# Mutational analysis of a minibinder against a Streptomycetaceae polyketide cyclase

The target was a polyketide cyclase from Streptomycetaceae.

Target sequence: MVRYVEQVEISASPEAVWAVLTDVQGWRKWTASVELIRILPPAGGSAPSEPTRSFGVDSEAWVKQPKLPGARWRVTVFEPVSSFTWQSQVPGVRSVAAHLLYPHPRGAADPQGTQVTFELRQNGLLAPLAGLLLGRLARRYLAMEAAGLKAYCEAVAPSH

Starting binder sequence: MKPLADMTLEELVDEAIESLERLFNSDDPEAEARFYAIMEAAADYVRRRGSPRLDALIERLRAQ

In silico complex, binder last:
Amino acid sequence: MVRYVEQVEISASPEAVWAVLTDVQGWRKWTASVELIRILPPAGGSAPSEPTRSFGVDSEAWVKQPKLPGARWRVTVFEPVSSFTWQSQVPGVRSVAAHLLYPHPRGAADPQGTQVTFELRQNGLLAPLAGLLLGRLARRYLAMEAAGLKAYCEAVAPSH
Amino acid sequence: MKPLADMTLEELVDEAIESLERLFNSDDPEAEARFYAIMEAAADYVRRRGSPRLDALIERLRAQ
């Protein structure tokens, strides 16, 4: 198993951070680590007149990051204002990316702010090889996501 | 061109590195498809031969 973790403290409410984070097609606005995220149609194809489902458990998205191969990710956990997790399976590697929101504990610099944890776990026969070949870039991108989310939320929805 | 199924694990890793370099330099969709094909072949190799060969190769590459 290969694991990467980034954590940031954001001076914005958990609700504001959640709204930005779960608008996954908007990630390219605040992190250069994402070229494109496109939410995919539900499995089984909806009739043209049926409304599109809200983003949540079993939603899938195509994710392309610069200099990395693109992959399909499926939401496996979706707990509003608290966490969402999605996973991807590519040859020899299963990736699980978790996003966890916590209100700041007592004594935090901004008691109305939010702590966000980004965790990427990779398992499978080739996970150690993927870590050797791509681990530095994966770690950099996770750091860029954390920093970008912080900067964007503090610009558009600062806590007070 | 040598079929991926006939390659050694060392050859597959070298091919994977080359494909990643092409992605790194140009985001070439052909390099993306080849990278995934190489990884599938490497996964098949490890299923047949076990992960200790992969672990040994990784240790050698880290020492470089």

All structures and binding outcomes described here were predicted by computation, and none was measured experimentally.

Step 1. L20W+F24Y changed two residues in the binder's first helix, where L20 lay against target L133 and L134, and F24 against target K67. In the prediction, the pair appeared detrimental to binding. W20 additionally reached target K67 and L68, and Y24 added a backbone hydrogen bond to K67 and a contact with L137. However, binder L54 and I58 lost contact with target L129 and L132, respectively, suggesting that the added bulk displaced the third helix.

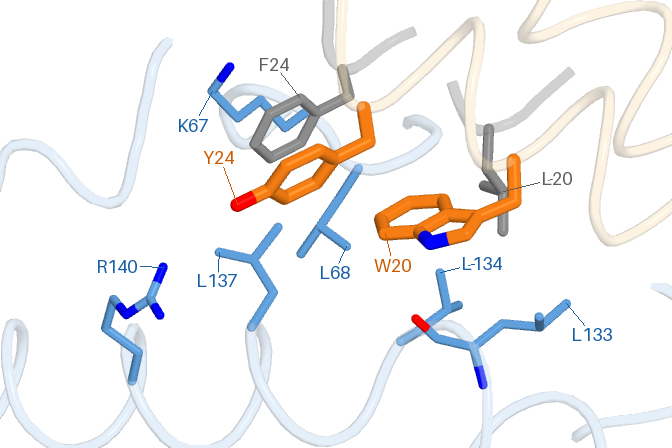
L20W+F24Y near target K67, L68, L133, L134 and L137, with old side chains in gray, new ones in orange and target residues in blue. Here and below, any dashes link polar atoms that lie close in one sampled model; the text goes by what most predictions agree on, which may be fewer bonds.

Step 2. F24E+A42Y replaced the ring touching target K67 and a second-helix alanine touching target L126. Together, the mutations made the binder's predicted binding far worse. No reliable bound arrangement emerged. Either a charge in place of the ring or crowding at position 42 could have been responsible.

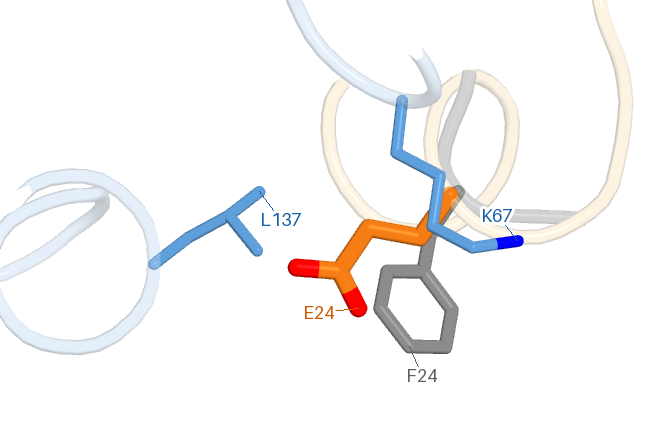
F24E beside target K67 and L137, with the variant overlaid on the earlier design's pose.

Step 3. F24R alone exchanged the ring against target K67 for a long, positively charged side chain. The binder bearing it was predicted to perform like the working design, which was retained. R24 still rested on K67, so its aliphatic stem probably substituted for the ring despite the like charges.

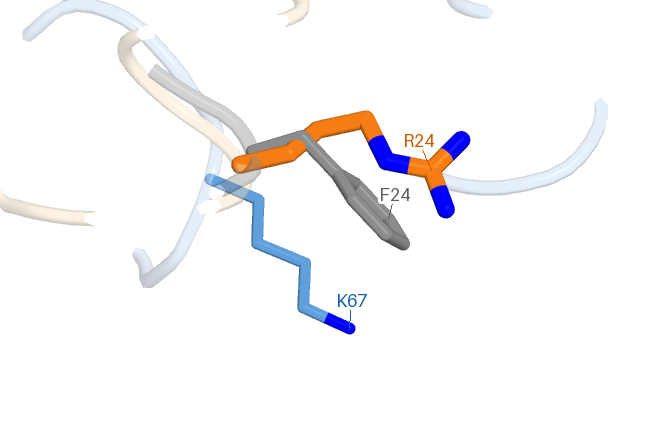
F24R beside target K67.

Step 4. E32D+A43Y altered the second helix, where E32 contacted target P69 and hydrogen-bonded to the G70 backbone, and A43 touched target L126. For this variant, the computed affinity held steady. D32 kept both interactions and formed a salt bridge with target K64, while binder D27 lost its own. Y43 extended to target G92 and L125, but binder A42 left L126. Gains and losses may have cancelled.

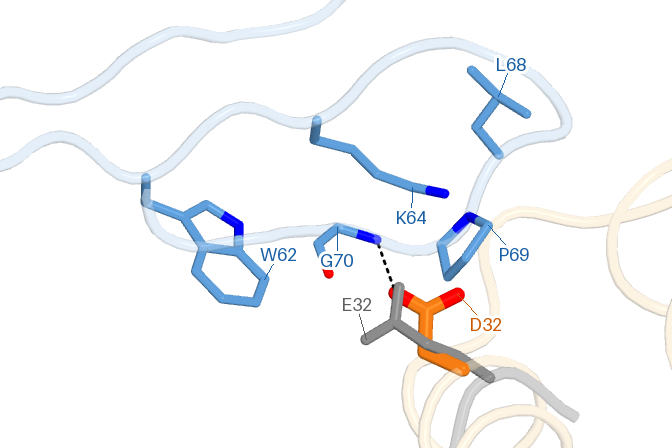
E32D among target W62, K64, L68, P69 and G70.

Step 5. Y36F+A43H paired another replacement of the alanine on target L126 with removal of a second-helix hydroxyl. Y36 had packed against target P69, V90 and P91 and hydrogen-bonded to the G70 backbone. Predicted binding moved downward. F36 preserved the packing but not the hydrogen bond, while H43 added contacts with target P91, G92 and L125 and bonded to the G92 backbone. The missing hydroxyl was a plausible cause, although it was not tested alone.

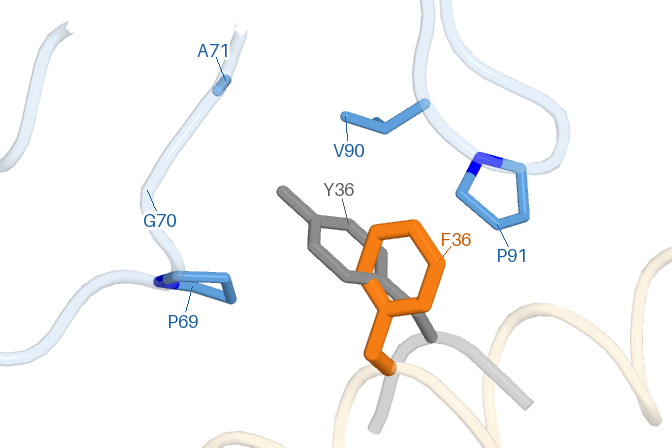
Y36F among target P69, G70, A71, V90 and P91.

Step 6. R53E reversed a charge in the third helix, at a position with no persistent target contact. With this mutation, the binder ended up binding better in the model, and it became the working design. E53 made no persistent contact either, so the interface did not explain the gain. An effect on overall charge or helix stability was possible.

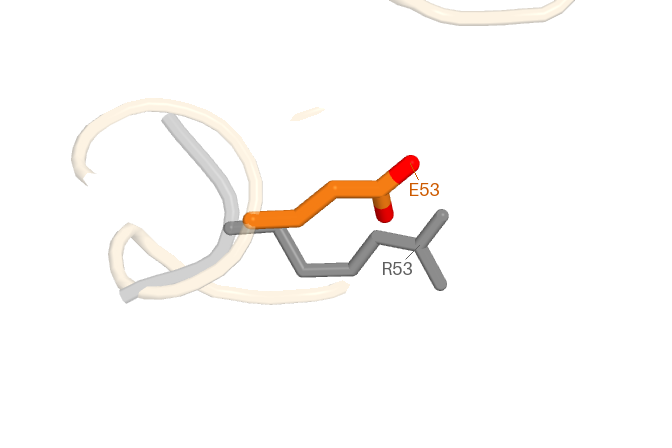
R53E, with no target residue near enough to be drawn.

Step 7. F24R was tested on the R53E background, in which F24 touched both K67 and L134 of the target. It appeared inconsequential for predicted binding and was not kept. R24 contacted only K67, and binder L54 lost target L129. As in step 3, the long arginine stem seemed an adequate replacement.

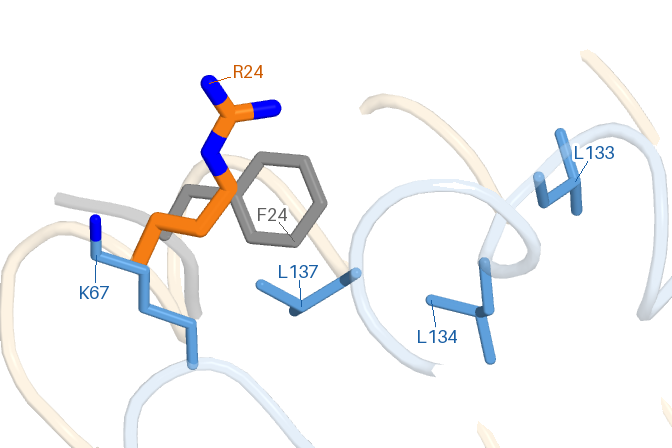
F24R near target K67, L133, L134 and L137.

Step 8. R48E reversed a second-helix charge that had no lasting contact with the target. The mutation left the binder engaging the target no differently in the prediction. E48 likewise stayed clear, although neighboring R47 gained a contact with target L125. The benefit of R53E thus did not extend to every arginine-to-glutamate exchange.

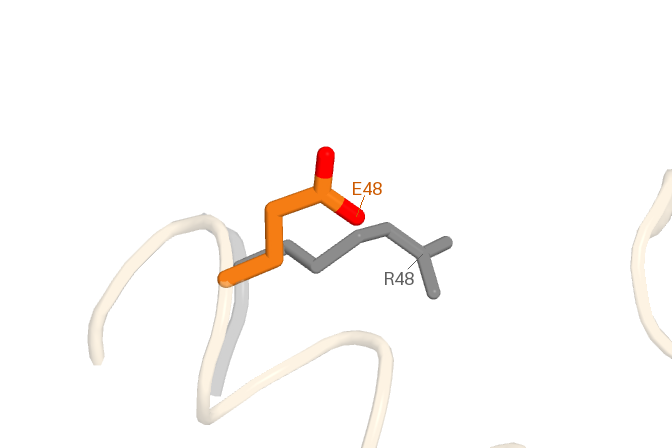
R48E, with no target residue within drawing range.

Step 9. L20T+Y36F shortened the leucine on target L133 and L134 and removed the hydroxyl from the tyrosine that met target P69, G70, V90 and P91. The binder bearing both was predicted to underperform the working design by a wide margin. T20 retained only L133, and F36 shifted to L68, P69 and L134, without the G70 hydrogen bond. Binder I17, L23 and F24 also lost their former partners. Weakening two anchors together probably let the binder slip into a poorer position.

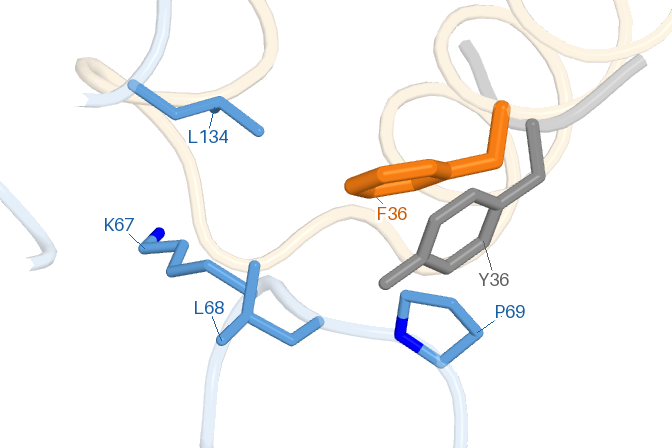
Y36F near target K67, L68, P69 and L134, with the old binder overlaid on the new pose.

Step 10. A43R placed a long, charged side chain where alanine had touched target L126. For this variant, the modelled affinity was essentially unchanged. R43 kept L126 and reached target G92, suggesting that this position had room for a larger residue but gained little from it.

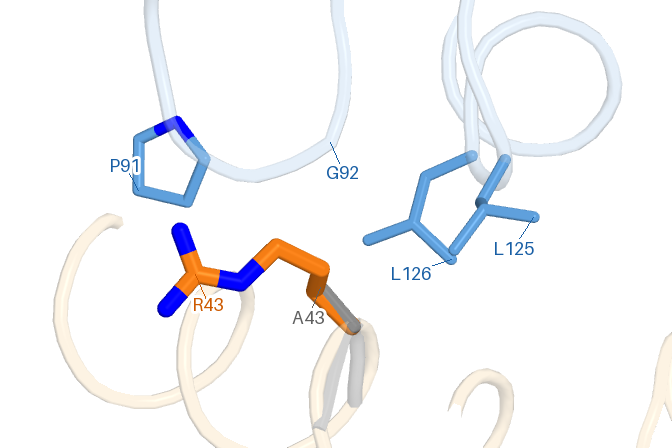
A43R near target P91, G92, L125 and L126.

Step 11. F24L substituted a branched aliphatic side chain for the ring on target K67 and L134. The predicted effect on binding was downward. L24 only grazed K67 and L137. Binder L23 moved from target P69 to K67, while I17 lost L133 and L20 lost L134. Since arginine had been tolerated, reach probably mattered more here than hydrophobicity alone.

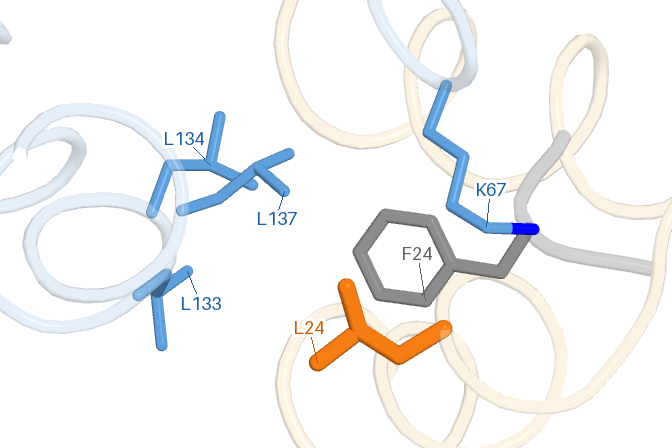
F24L near target K67, L133, L134 and L137.

Step 12. S26G+D27P altered the loop between the binder's first two helices. S26 had no persistent target contact, whereas D27 formed a salt bridge with target K64, hydrogen-bonded to the K67 backbone and lay near the like-charged target E35. The binder ended up with better predicted binding, and both mutations joined R53E in the working design. Neither new residue held a contact with the target. Relief of repulsion from E35, or a turn better suited to glycine and proline, may have outweighed the lost bonds, but the two mutations were not separated.

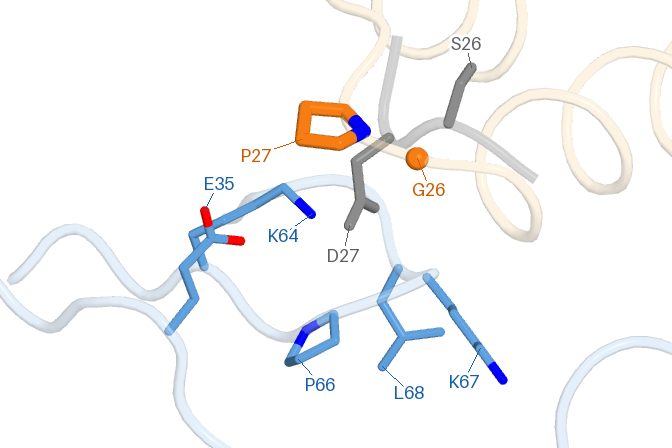
S26G+D27P near target E35, K64, P66, K67 and L68.

Step 13. L23Y+A43T enlarged a first-helix leucine on target P69 and put a branched residue in place of the alanine on target L126. The combination appeared strongly detrimental to predicted binding. Y23 touched L68 and P69, T43 exchanged L126 for a contact and backbone hydrogen bond with target G92, and binder F24 lost target L134. Crowding at position 23 or the loss of leucine packing could each have contributed.

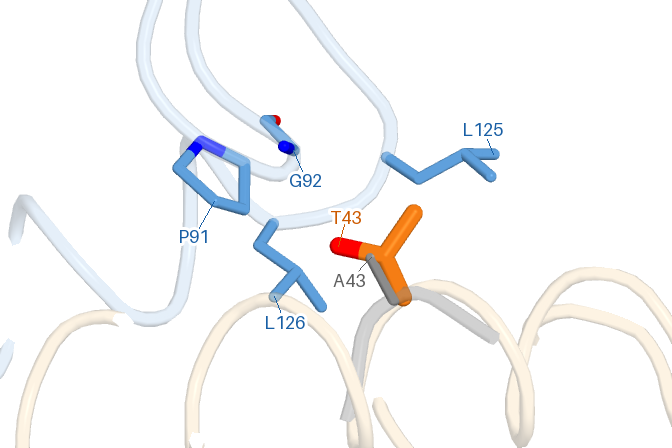
A43T near target P91, G92, L125 and L126.

Step 14. E32L+F35D changed two second-helix residues that rested on target P69, of which E32 also bonded to the G70 backbone. According to the model, these mutations made the binder bind far worse. The complex could not be placed with confidence. The pair removed a hydrogen-bonding side chain and put a charge into nonpolar packing, either of which might have disrupted the hold on this target loop.

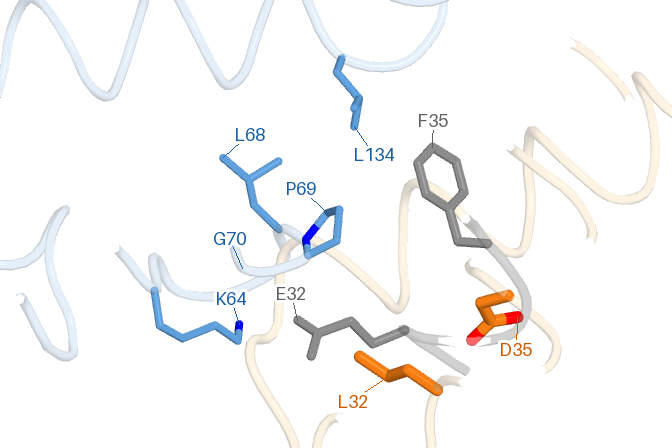
E32L+F35D near target K64, L68, P69, G70 and L134, with the variant superposed on the earlier design's pose.

Step 15. E40F+R47L made two second-helix positions hydrophobic, where E40 had contacted target P91 and R47 had only brushed target L125. The binder bearing them underperformed the working design in the prediction. F40 remained on P91 and L47 settled against L125, so the contacts did not account for the decline. These positions may have been too exposed to favor nonpolar residues.

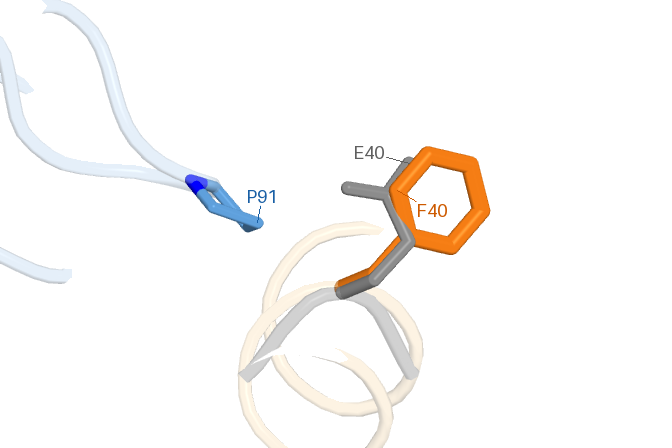
E40F beside target P91.

Step 16. V46M lengthened a second-helix side chain that lay against target L125. For this variant, the computed affinity declined sharply. M46 still touched L125, but binder L54 lost target L129. That contact had also disappeared harmlessly in step 7, so poor accommodation of the longer methionine was the more likely explanation.

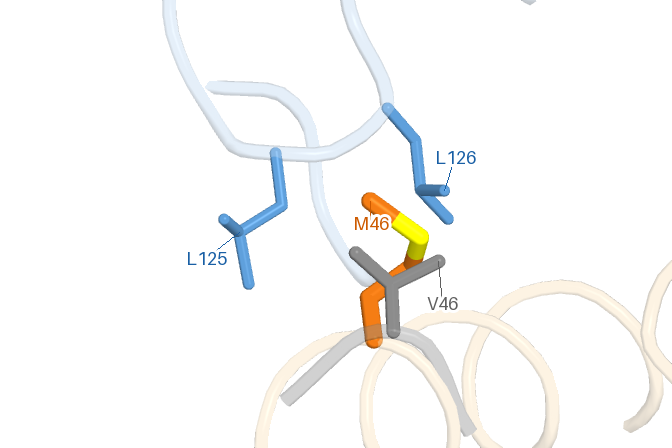
V46M beside target L125 and L126.

Step 17. E40D shortened the acidic residue on target P91. Predicted binding moved in neither direction, and glutamate was retained. D40 preserved the contact, suggesting that the exact length of this side chain mattered little.

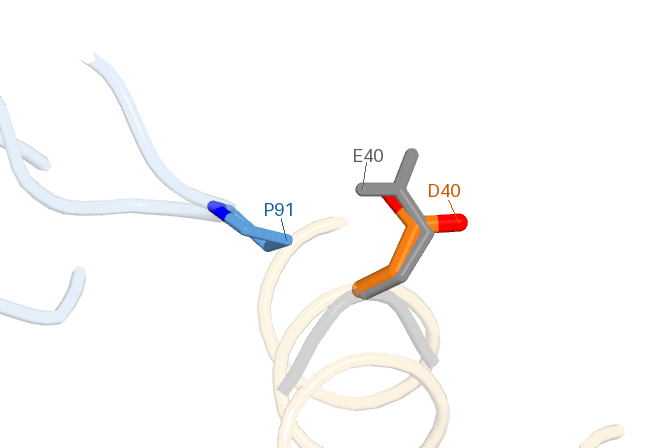
E40D beside target P91.

Step 18. A42R introduced a large, charged residue in place of the second-helix alanine on target L126. The binder ended up binding much worse in the model. No dependable pose was obtained, as with the A42Y-containing variant in step 2. Both results suggested a tight space, in contrast to neighboring position 43.

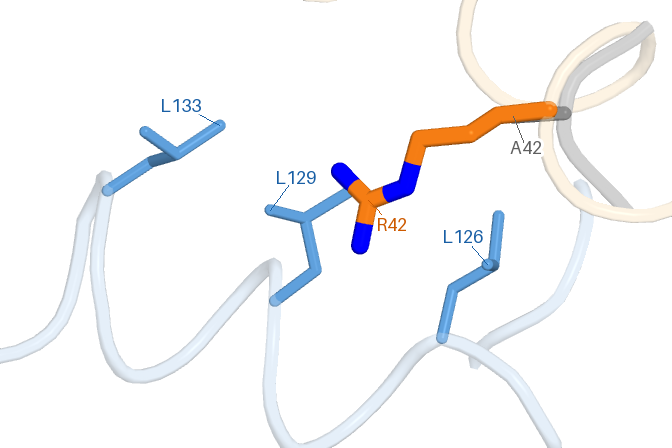
A42R near target L126, L129 and L133, with the variant overlaid on the earlier design's pose.

Step 19. E32R reversed the charge of the residue that touched target P69 and bonded to the G70 backbone. It appeared detrimental to predicted binding. R32 kept both interactions and reached target W62, while binder L54 lost target L129. Given that aspartate had been tolerated in step 4, a positive charge near target K64 was the likely liability.

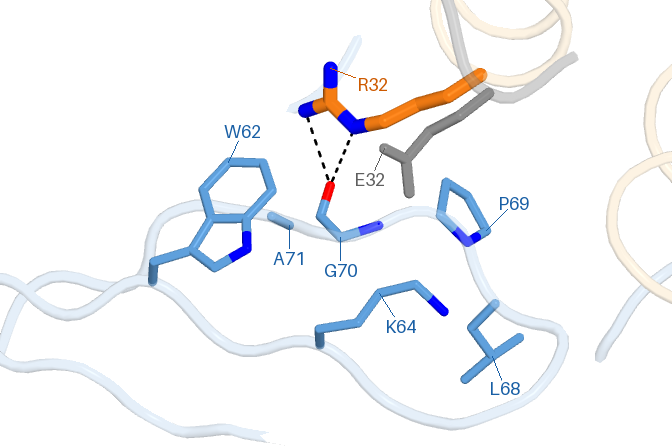
E32R among target W62, K64, L68, P69, G70 and A71.

The best design overall carried S26G+D27P+R53E. It was predicted to bind far better than the starting binder, with a confidently modelled interface, although none of its new residues made a persistent target contact.

Final binder sequence: MKPLADMTLEELVDEAIESLERLFNGPDPEAEARFYAIMEAAADYVRRRGSPELDALIERLRAQ

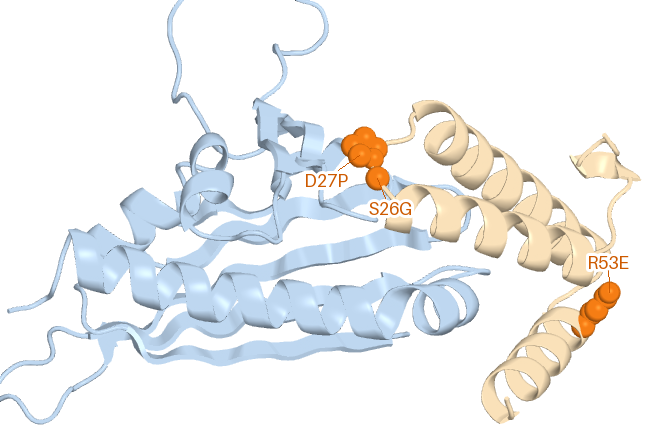
The complete final complex, with the target in pale blue, the binder in pale orange and side chains differing from the start as orange spheres.

Taken together, the predictions favored nonpolar side chains over the target's leucine-rich surface. Binder V13, I17 and L20 covered target L129, L133 and L134, while binder M39, A42, A43 and V46 met L125 and L126. Binder L54, I58 and L61 lay over target P128, L129 and L132. Size appeared critical, with alanine favored at 42 and valine at 46, whereas position 43 accepted arginine. Leucine remained preferred at 20 and 23, although alternatives were tested only in pairs.

At the target's loops, the predictions favored binder L23 and F35 against P69, and a far-reaching side chain at 24, phenylalanine or arginine, against K67. They also favored an acidic residue at 32 and tyrosine at 36, both bonded to the target G70 backbone, with either glutamate or aspartate at 40 beside target P91. Changes to avoid were added bulk at 42 or 46, leucine at 24, positive charge at 32 and, more tentatively, charge at 35 or hydrophobic residues at 40 and 47. Additional contacts did not in themselves improve predicted binding, which benefited instead from preserving this interface while carrying the glycine-proline loop and E53.